# Editing a minibinder against flavodoxin

Target, bacterial flavodoxin: MYVVYWSATGNTEAMANAVGEGIGADAKVVPVSEVSVADVKGEDKLALGCPAMGAEVIEEEEMEPFIAELEGCCSGKKLVLFGSYDWGDGEWMRSWKDRMEAAGAVIVEEPVICNNEPDDAGLAQCKALGEALANA

Starting minibinder, 84 residues: GNYYRETEEFIIEFRGFFFLLIIIEEPEMVHLRASYIVFEGGIPVPKKSAIRFYKNNKPEDFYYGKLEEIVEHMADKLEEALNQ

Predicted complex (target, then binder):
């Protein structure tokens, strides 16, 4: 089960690792630059992580092209979403959830977001998110 | 290839708010940052930041346009907060 993420400062990477811990031994925690849509196309379940960038969008050079391609083959897939932010009110995550649902994906749990560095409670939410995905 | 890092920093006023804008140009990447700032004892203090990264293969006006998008979005959100 893949956990695919993009991270600048390591905050979303820490969240991705915690999601992977919740999934367990089958977790494949990978940065988006090291995976293709073809690699995840056959998976029923996928975890996706990206921080809020710029004007509250997902990262545009690597994550955006991956997500745009994934939209063409994510119908019926069970997804969880997570990420960190410095500024804003979570708009990037609300938009990202809506866009995946419009493409036919099933968002299993409310996305987990953390303001800046995830604390112990934030990491526990990420682990619970991974557990929820594994049991979905 | 050659390594280099060019940094531009400037403060702007937009719609009554102040922002510190930073462009860091490296051989392969351009890093854009906009920070909402306040003045504390006459010293500019960045409070929150938004960041973008792009490949270093765009026209220069592309990067400035992306900074403008951030500043406009931050100003919208700051104005919303003042009205609540």
């Amino acid at each position: 089960m893949y956990v695919v993420y993009w991270s600048a400062t390591g905050n979303t990477e820490a969240m991705a690792n915690a999601v992977g811990e919740g999934i367990g031994a089958d977790a494949k925690v990978v940065p988006v630059s090291e995976v293709s849509v073809a690699d995840v196309k056959g998976e029923d379940k996928l975890a996706l992580g990206c921080p809020a960038m710029g004007a509250e969008v997902i990262e545009e050079e690597e994550m955006e092209p991956f997500i745009a391609e994934l939209e063409g083959c994510c119908s019926g897939k069970k997804l969880v979403l997570f990420g960190s932010y410095d500024w804003g009110d979570g708009e990037w995550m609300r938009s990202w959830k809506d866009r995946m649902e419009a493409a036919g994906a099933v968002i299993v749990e409310e996305p987990v977001i953390c303001n800046n560095e995830p604390d112990d409670a934030g990491l526990a939410q990420c682990k619970a998110l991974g557990e929820a995905l594994a049991n979905a | 290839g050659n390594y280099y890092r060019e940094t531009e920093e400037f403060i702007i006023e937009f719609r009554g708010f102040f922002f510190l804008l930073i462009i860091i140009e490296e051989p392969e990447m351009v890093h854009l940052r906009a920070s909402y700032i306040v003045f504390e004892g006459g010293i500019p203090v960045p409070k929150k930041s938004a960041i973008r990264f792009y490949k270093n293969n765009k026209p220069e006006d592309f990067y400035y346009g992306k900074l403008e998008e951030i500043v406009e979005h931050m100003a919208d959100k700051l104005e919303e907060a003042l009205n609540q």

The site lay mostly in the target's loops. Binder strand 4 paired with the backbone of target G54 and ran between the acidic target residues D86 and E60/E61. Binder helix 1 covered target G54, A55, E56 and W87. All structures and binding outcomes here were computed, not measured.

## Trial 1: M74W

In predicted binding, the M74W variant was greatly improved. Both side chains at this helix position lay against target W87, and binder I51 gained contact with target M53. The broad indole probably covered W87 better than a flexible methionine. This variant became the parent, the best design so far and the basis for further edits.

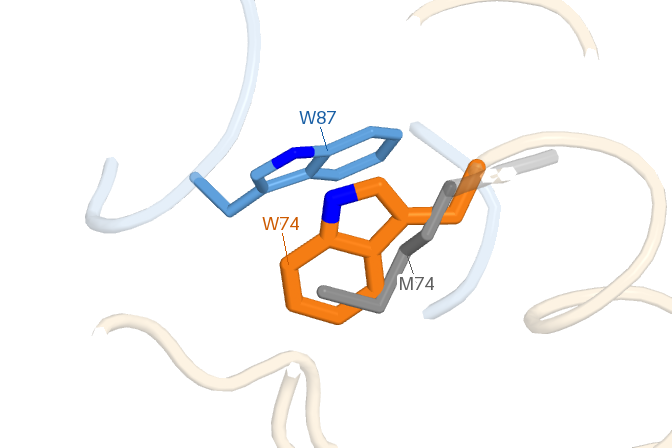
M74W beside target W87, with the old side chain gray, the new one orange and the target blue. Dashes in these pictures mark polar contacts in a single prediction; the text goes by what most predictions agree on, which may be fewer bonds.

## Trial 2: Y54F

Y54F was predicted to leave the binder better able to bind the target. Removing the hydroxyl from this strand 4 residue cost a hydrogen bond to target E60, but the ring stayed against target E60 and E61. That bond may not have repaid the cost of stripping water from its partners. The edit was kept.

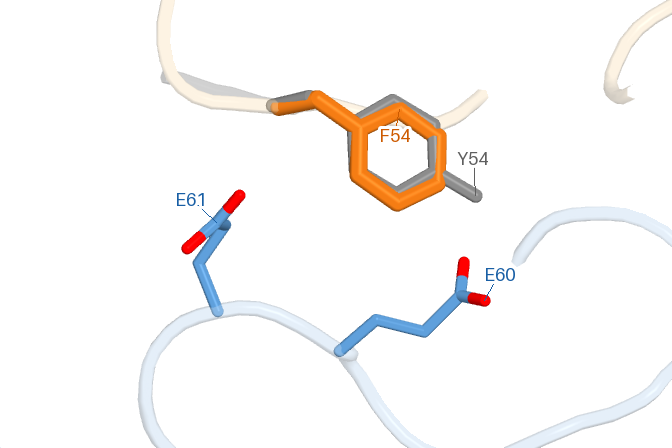
Y54F with target E60 and E61.

## Trial 3: K48S+S49R+I70H

Against the target, the K48S+S49R+I70H form was predicted to perform far worse than the parent. It could not be placed reliably. In the parent, strand residue K48 formed a salt bridge with target D86, the S49 backbone hydrogen-bonded to that aspartate, and helix residue I70 covered target G54. Removing the lysine's charge was one possible cause. The edits were discarded.

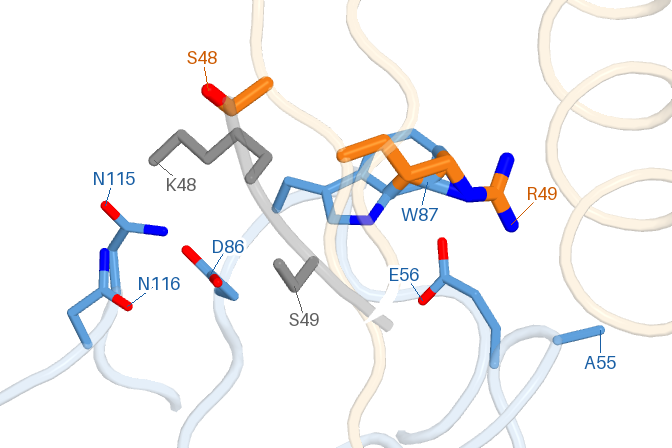
K48S+S49R with target residues including D86, W87 and N115.

## Trial 4: I70M

Introducing I70M kept the predicted affinity about the same. Methionine covered target G54 as isoleucine had. Binder Y36 reached target W87, and binder W74 gained contact with target E56 and a hydrogen bond to the G54 backbone. However, binder H73 and K77 left W87, and K77 lost its salt bridge to target D89. These shifts may have cancelled out, and the parent was retained.

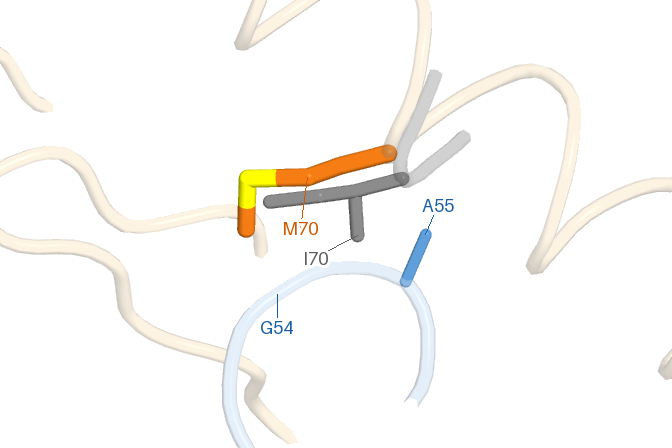
I70M with target G54 and A55.

## Trial 5: F54R+K66H+I70N

Here F54R+K66H+I70N sharply lowered predicted binding, and no dependable bound structure emerged. Polar side chains replaced the ring lying against target E60 and E61 and the isoleucine over target G54, while helix residue K66 had only grazed E60. Lost nonpolar packing was a plausible cause. None of the edits was kept.

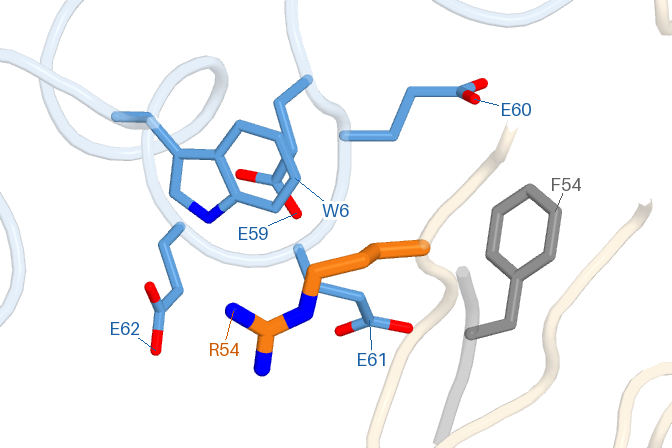
F54R laid onto the parent's pose, with target W6 and E59 to E62.

## Trial 6: I51L+F54M+E69D

In modelled binding, the I51L+F54M+E69D variant was severely impaired, and it was dropped. In the parent, I51 touched target M53 and paired with the G54 backbone, F54 met target E60 and E61, and helix residue E69 brushed target A55. The substitutions were chemically mild, but the variant's placement was too uncertain for contacts to explain the loss.

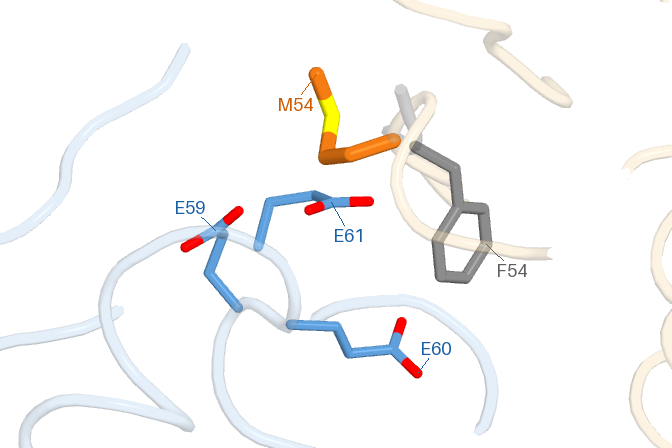
F54M laid onto the parent's pose, with target E59, E60 and E61.

## Trial 7: A50W

A50W was expected to leave the binder far less able to bind. The alanine on strand 4 had nestled against target G54 and W87, whereas the variant found no convincing bound position. An indole probably could not fit where the chains approached so closely. Alanine stayed.

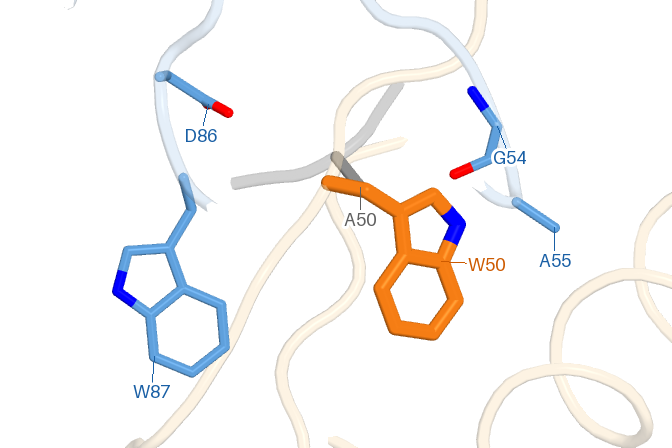
A50W with target G54, A55, D86 and W87.

## Trial 8: I22T+R52Y+I70M

The I22T+R52Y+I70M form was predicted to perform better than the parent. On strand 4, R52 had touched target G54 and formed a salt bridge with E60. Y52 instead lay across target M53, G54 and V57 and hydrogen-bonded to the A55 backbone, while binder K66 took over the bridge to target E60.

Binder M70 still covered target G54. As in trial 4, binder W74 bonded to that glycine's backbone, and binder Y36 reached target W87. Position 22, on strand 2, had no stable target contact before or after. Since I70M alone had been neutral, R52Y was a likely contributor, though it was not isolated. All three edits entered the parent.

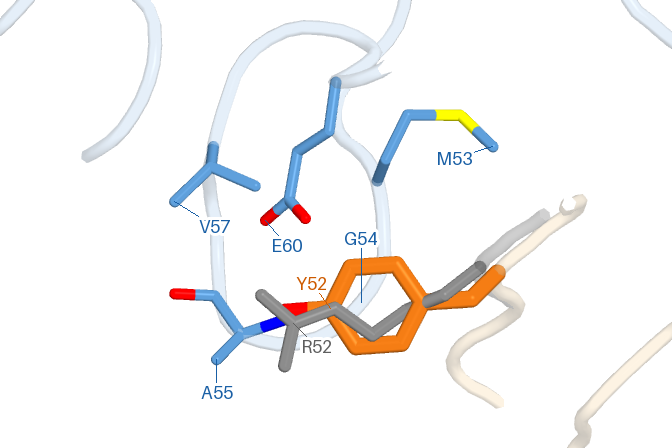
R52Y with target M53, G54, A55, V57 and E60.

## Trial 9: A50T

Introducing A50T lowered the predicted affinity. Threonine kept the contact with target G54, hydrogen-bonded to its backbone and reached target W87. Yet binder K48 lost its salt bridge and hydrogen bond to target D86, and binder Y52 lost its bond to target A55. The branched side chain may have displaced the strand, and it was not kept.

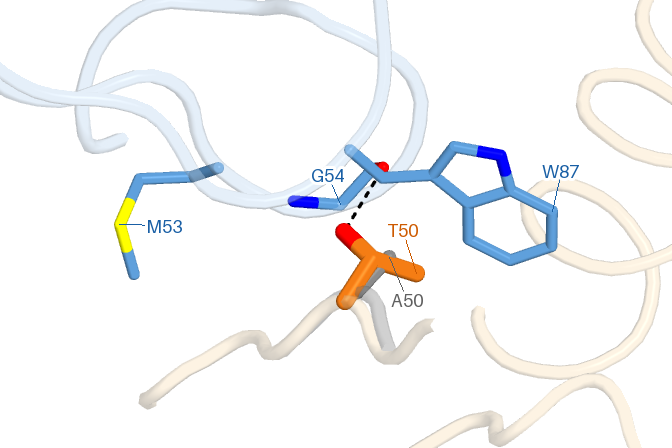
A50T with target M53, G54 and W87.

## Trial 10: A50S+F54M+K66A

Here A50S+F54M+K66A greatly lowered computed binding. S50 traded packing against target G54 for a hydrogen bond to its backbone, M54 met target E61 but no longer E60, and A66 gave up the E60 salt bridge. Binder Y52 also lost its hold on target M53 and A55. Disengaging from E60 may have contributed. The parent stood.

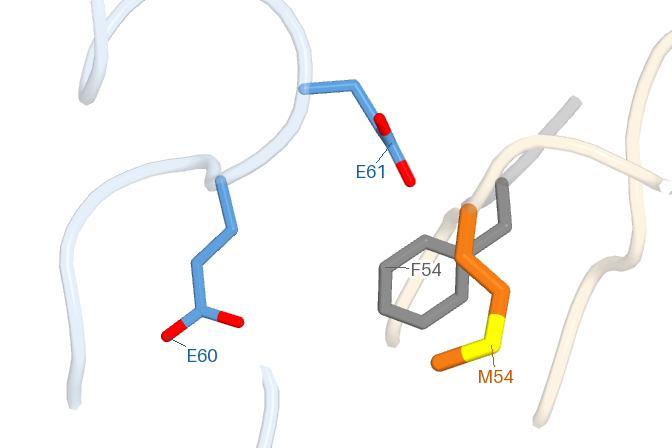
F54M with target E60 and E61.

## Trial 11: I51F+F54H+W74M

In predicted binding, the I51F+F54H+W74M variant was greatly impaired. F51 preserved the backbone pairing with target G54, but H54 lost target E60. M74 touched only target W87, whereas W74 had also engaged target G54, E56 and G88. New hydrogen bonds elsewhere, including one from binder K48 to target N115, apparently did not compensate. The edits were rejected.

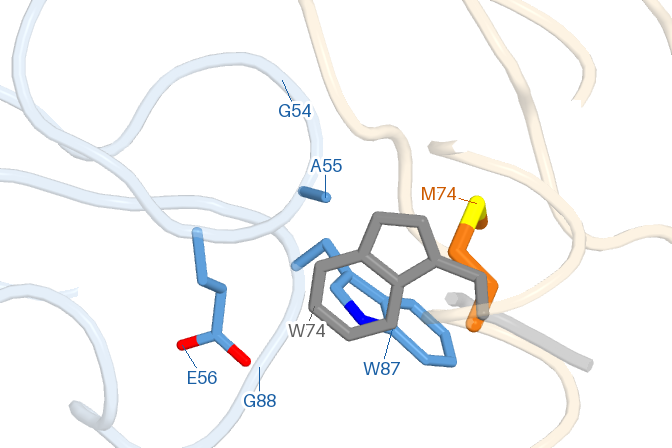
W74M with target G54, A55, E56, W87 and G88.

## Trial 12: Y4L+H73V+W74M

Y4L+H73V+W74M was predicted to leave the binder much less able to bind. Loop position 4 made no lasting target contact in either form. V73 touched target A55 and W87 but lost the histidine's packing and hydrogen bond with target E56, and M74 again reached only W87. The helix edits were the likelier causes, and the parent was unchanged.

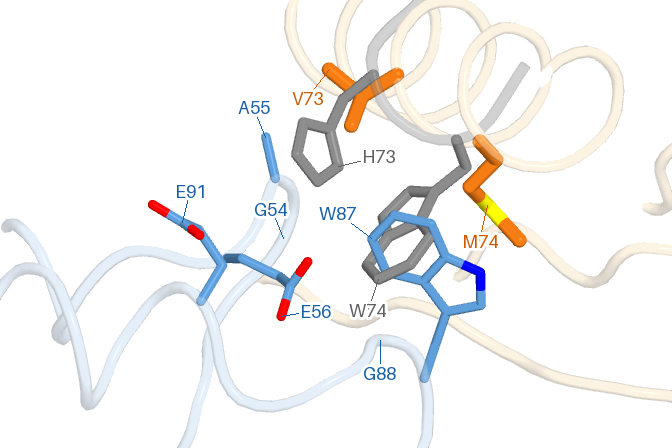
H73V+W74M with target residues including A55, E56 and W87.

## Trial 13: K77Y

The K77Y form was computed to perform worse than the parent. This helix position exchanged a salt bridge with target E91 for ring contacts with target W87 and G88. Binder Y36 left W87, and binder W74 lost its bond to target G54. The added packing and a new hydrogen bond from binder H73 to E91 seemingly did not cover these losses. Lysine was retained.

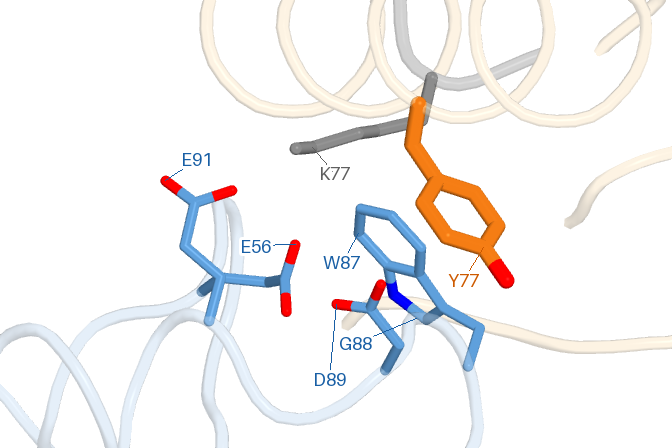
K77Y with target residues including W87, G88 and E91.

## Trial 14: W74T

Introducing W74T sharply lowered the predicted affinity. Threonine still touched target W87 but lost target G54, E56 and G88, and binder K48 lost its polar bonds to target D86. Together with trial 1, this suggested that the large indole braced the interface by spanning both target loops. Tryptophan stayed.

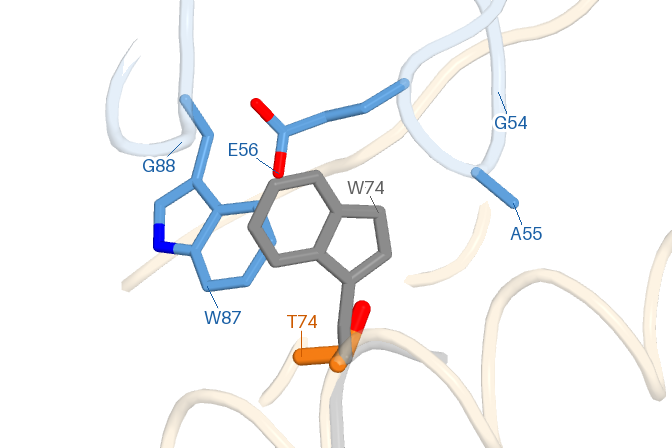
W74T with target G54, A55, E56, W87 and G88.

## Trial 15: H73Y

Here H73Y kept predicted binding roughly steady. Like histidine, tyrosine rested against target A55 and E56 and hydrogen-bonded to E56, which probably explained the tolerance. Binder E69 gained contact with target A55, while binder K77 lost its bridge to target E91. The edit was not adopted.

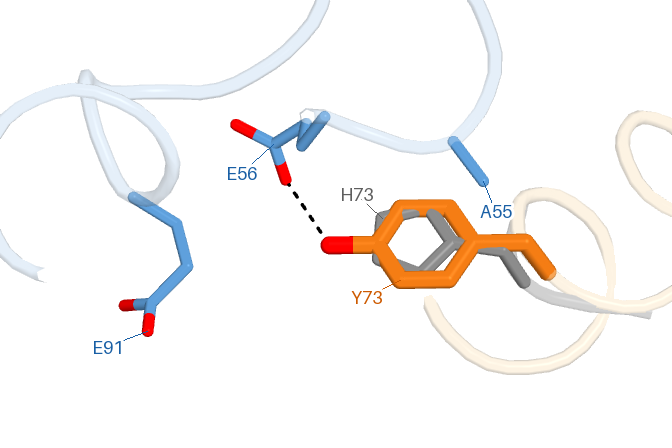
H73Y with target A55, E56 and E91.

## Trial 16: H73I

In modelled binding, the H73I variant was severely impaired. Isoleucine retained target A55 but lost both packing and hydrogen bonding with E56. Neighboring binder W74 also let go of target E56 and G54. Position 73 thus appeared to need a ring able to donate a hydrogen bond, and histidine was kept.

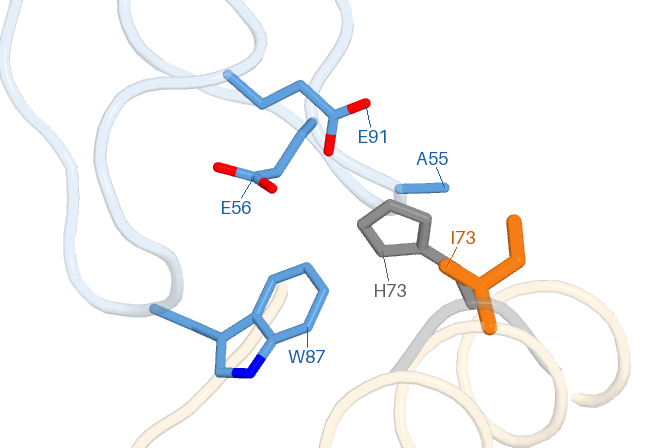
H73I with target A55, E56, W87 and E91.

## The final design: I22T+R52Y+Y54F+I70M+M74W

The best design came from trial 8. It had a confidently modelled interface and was predicted to bind far better than the start.

Final sequence: GNYYRETEEFIIEFRGFFFLLTIIEEPEMVHLRASYIVFEGGIPVPKKSAIYFFKNNKPEDFYYGKLEEMVEHWADKLEEALNQ

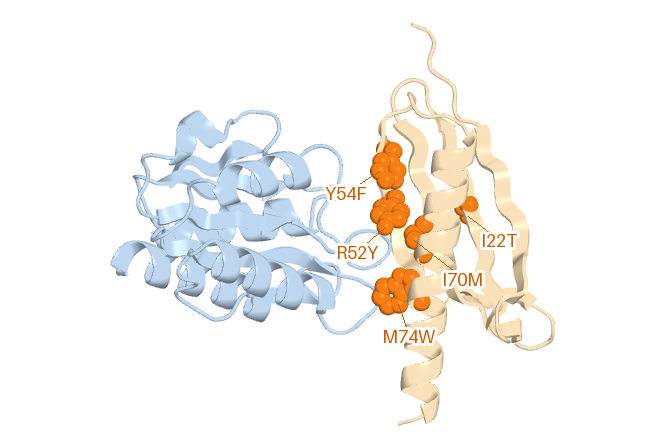
The final complex, with the target pale blue, the binder pale orange and side chains that differ from the start as orange spheres.

## What this target wants from a binder

The predictions favored a strand paired with target G54 through the backbone of binder I51, beside a helix presenting tryptophan at 74 to the target's G54 and W87 loops. Binder position 73 suited histidine or tyrosine, bonded to target E56, and position 70 accepted isoleucine or methionine.

Along the strand, they favored alanine at 50 and phenylalanine over tyrosine at 54. The best design also set Y52 against target M53 and V57, and the unedited F53 against target W6, A8 and M53. Binder lysines 48, 58, 66 and 77 paired with target D86, E61, E60 and E91, respectively, although only K77 was tested alone.

The predictions argued against enlarging A50, shrinking W74, placing a branched aliphatic residue at 73 or trading K77 for tyrosine. Arginine, methionine and histidine at 54 appeared only in unfavorable combinations, so their individual effects remained unresolved.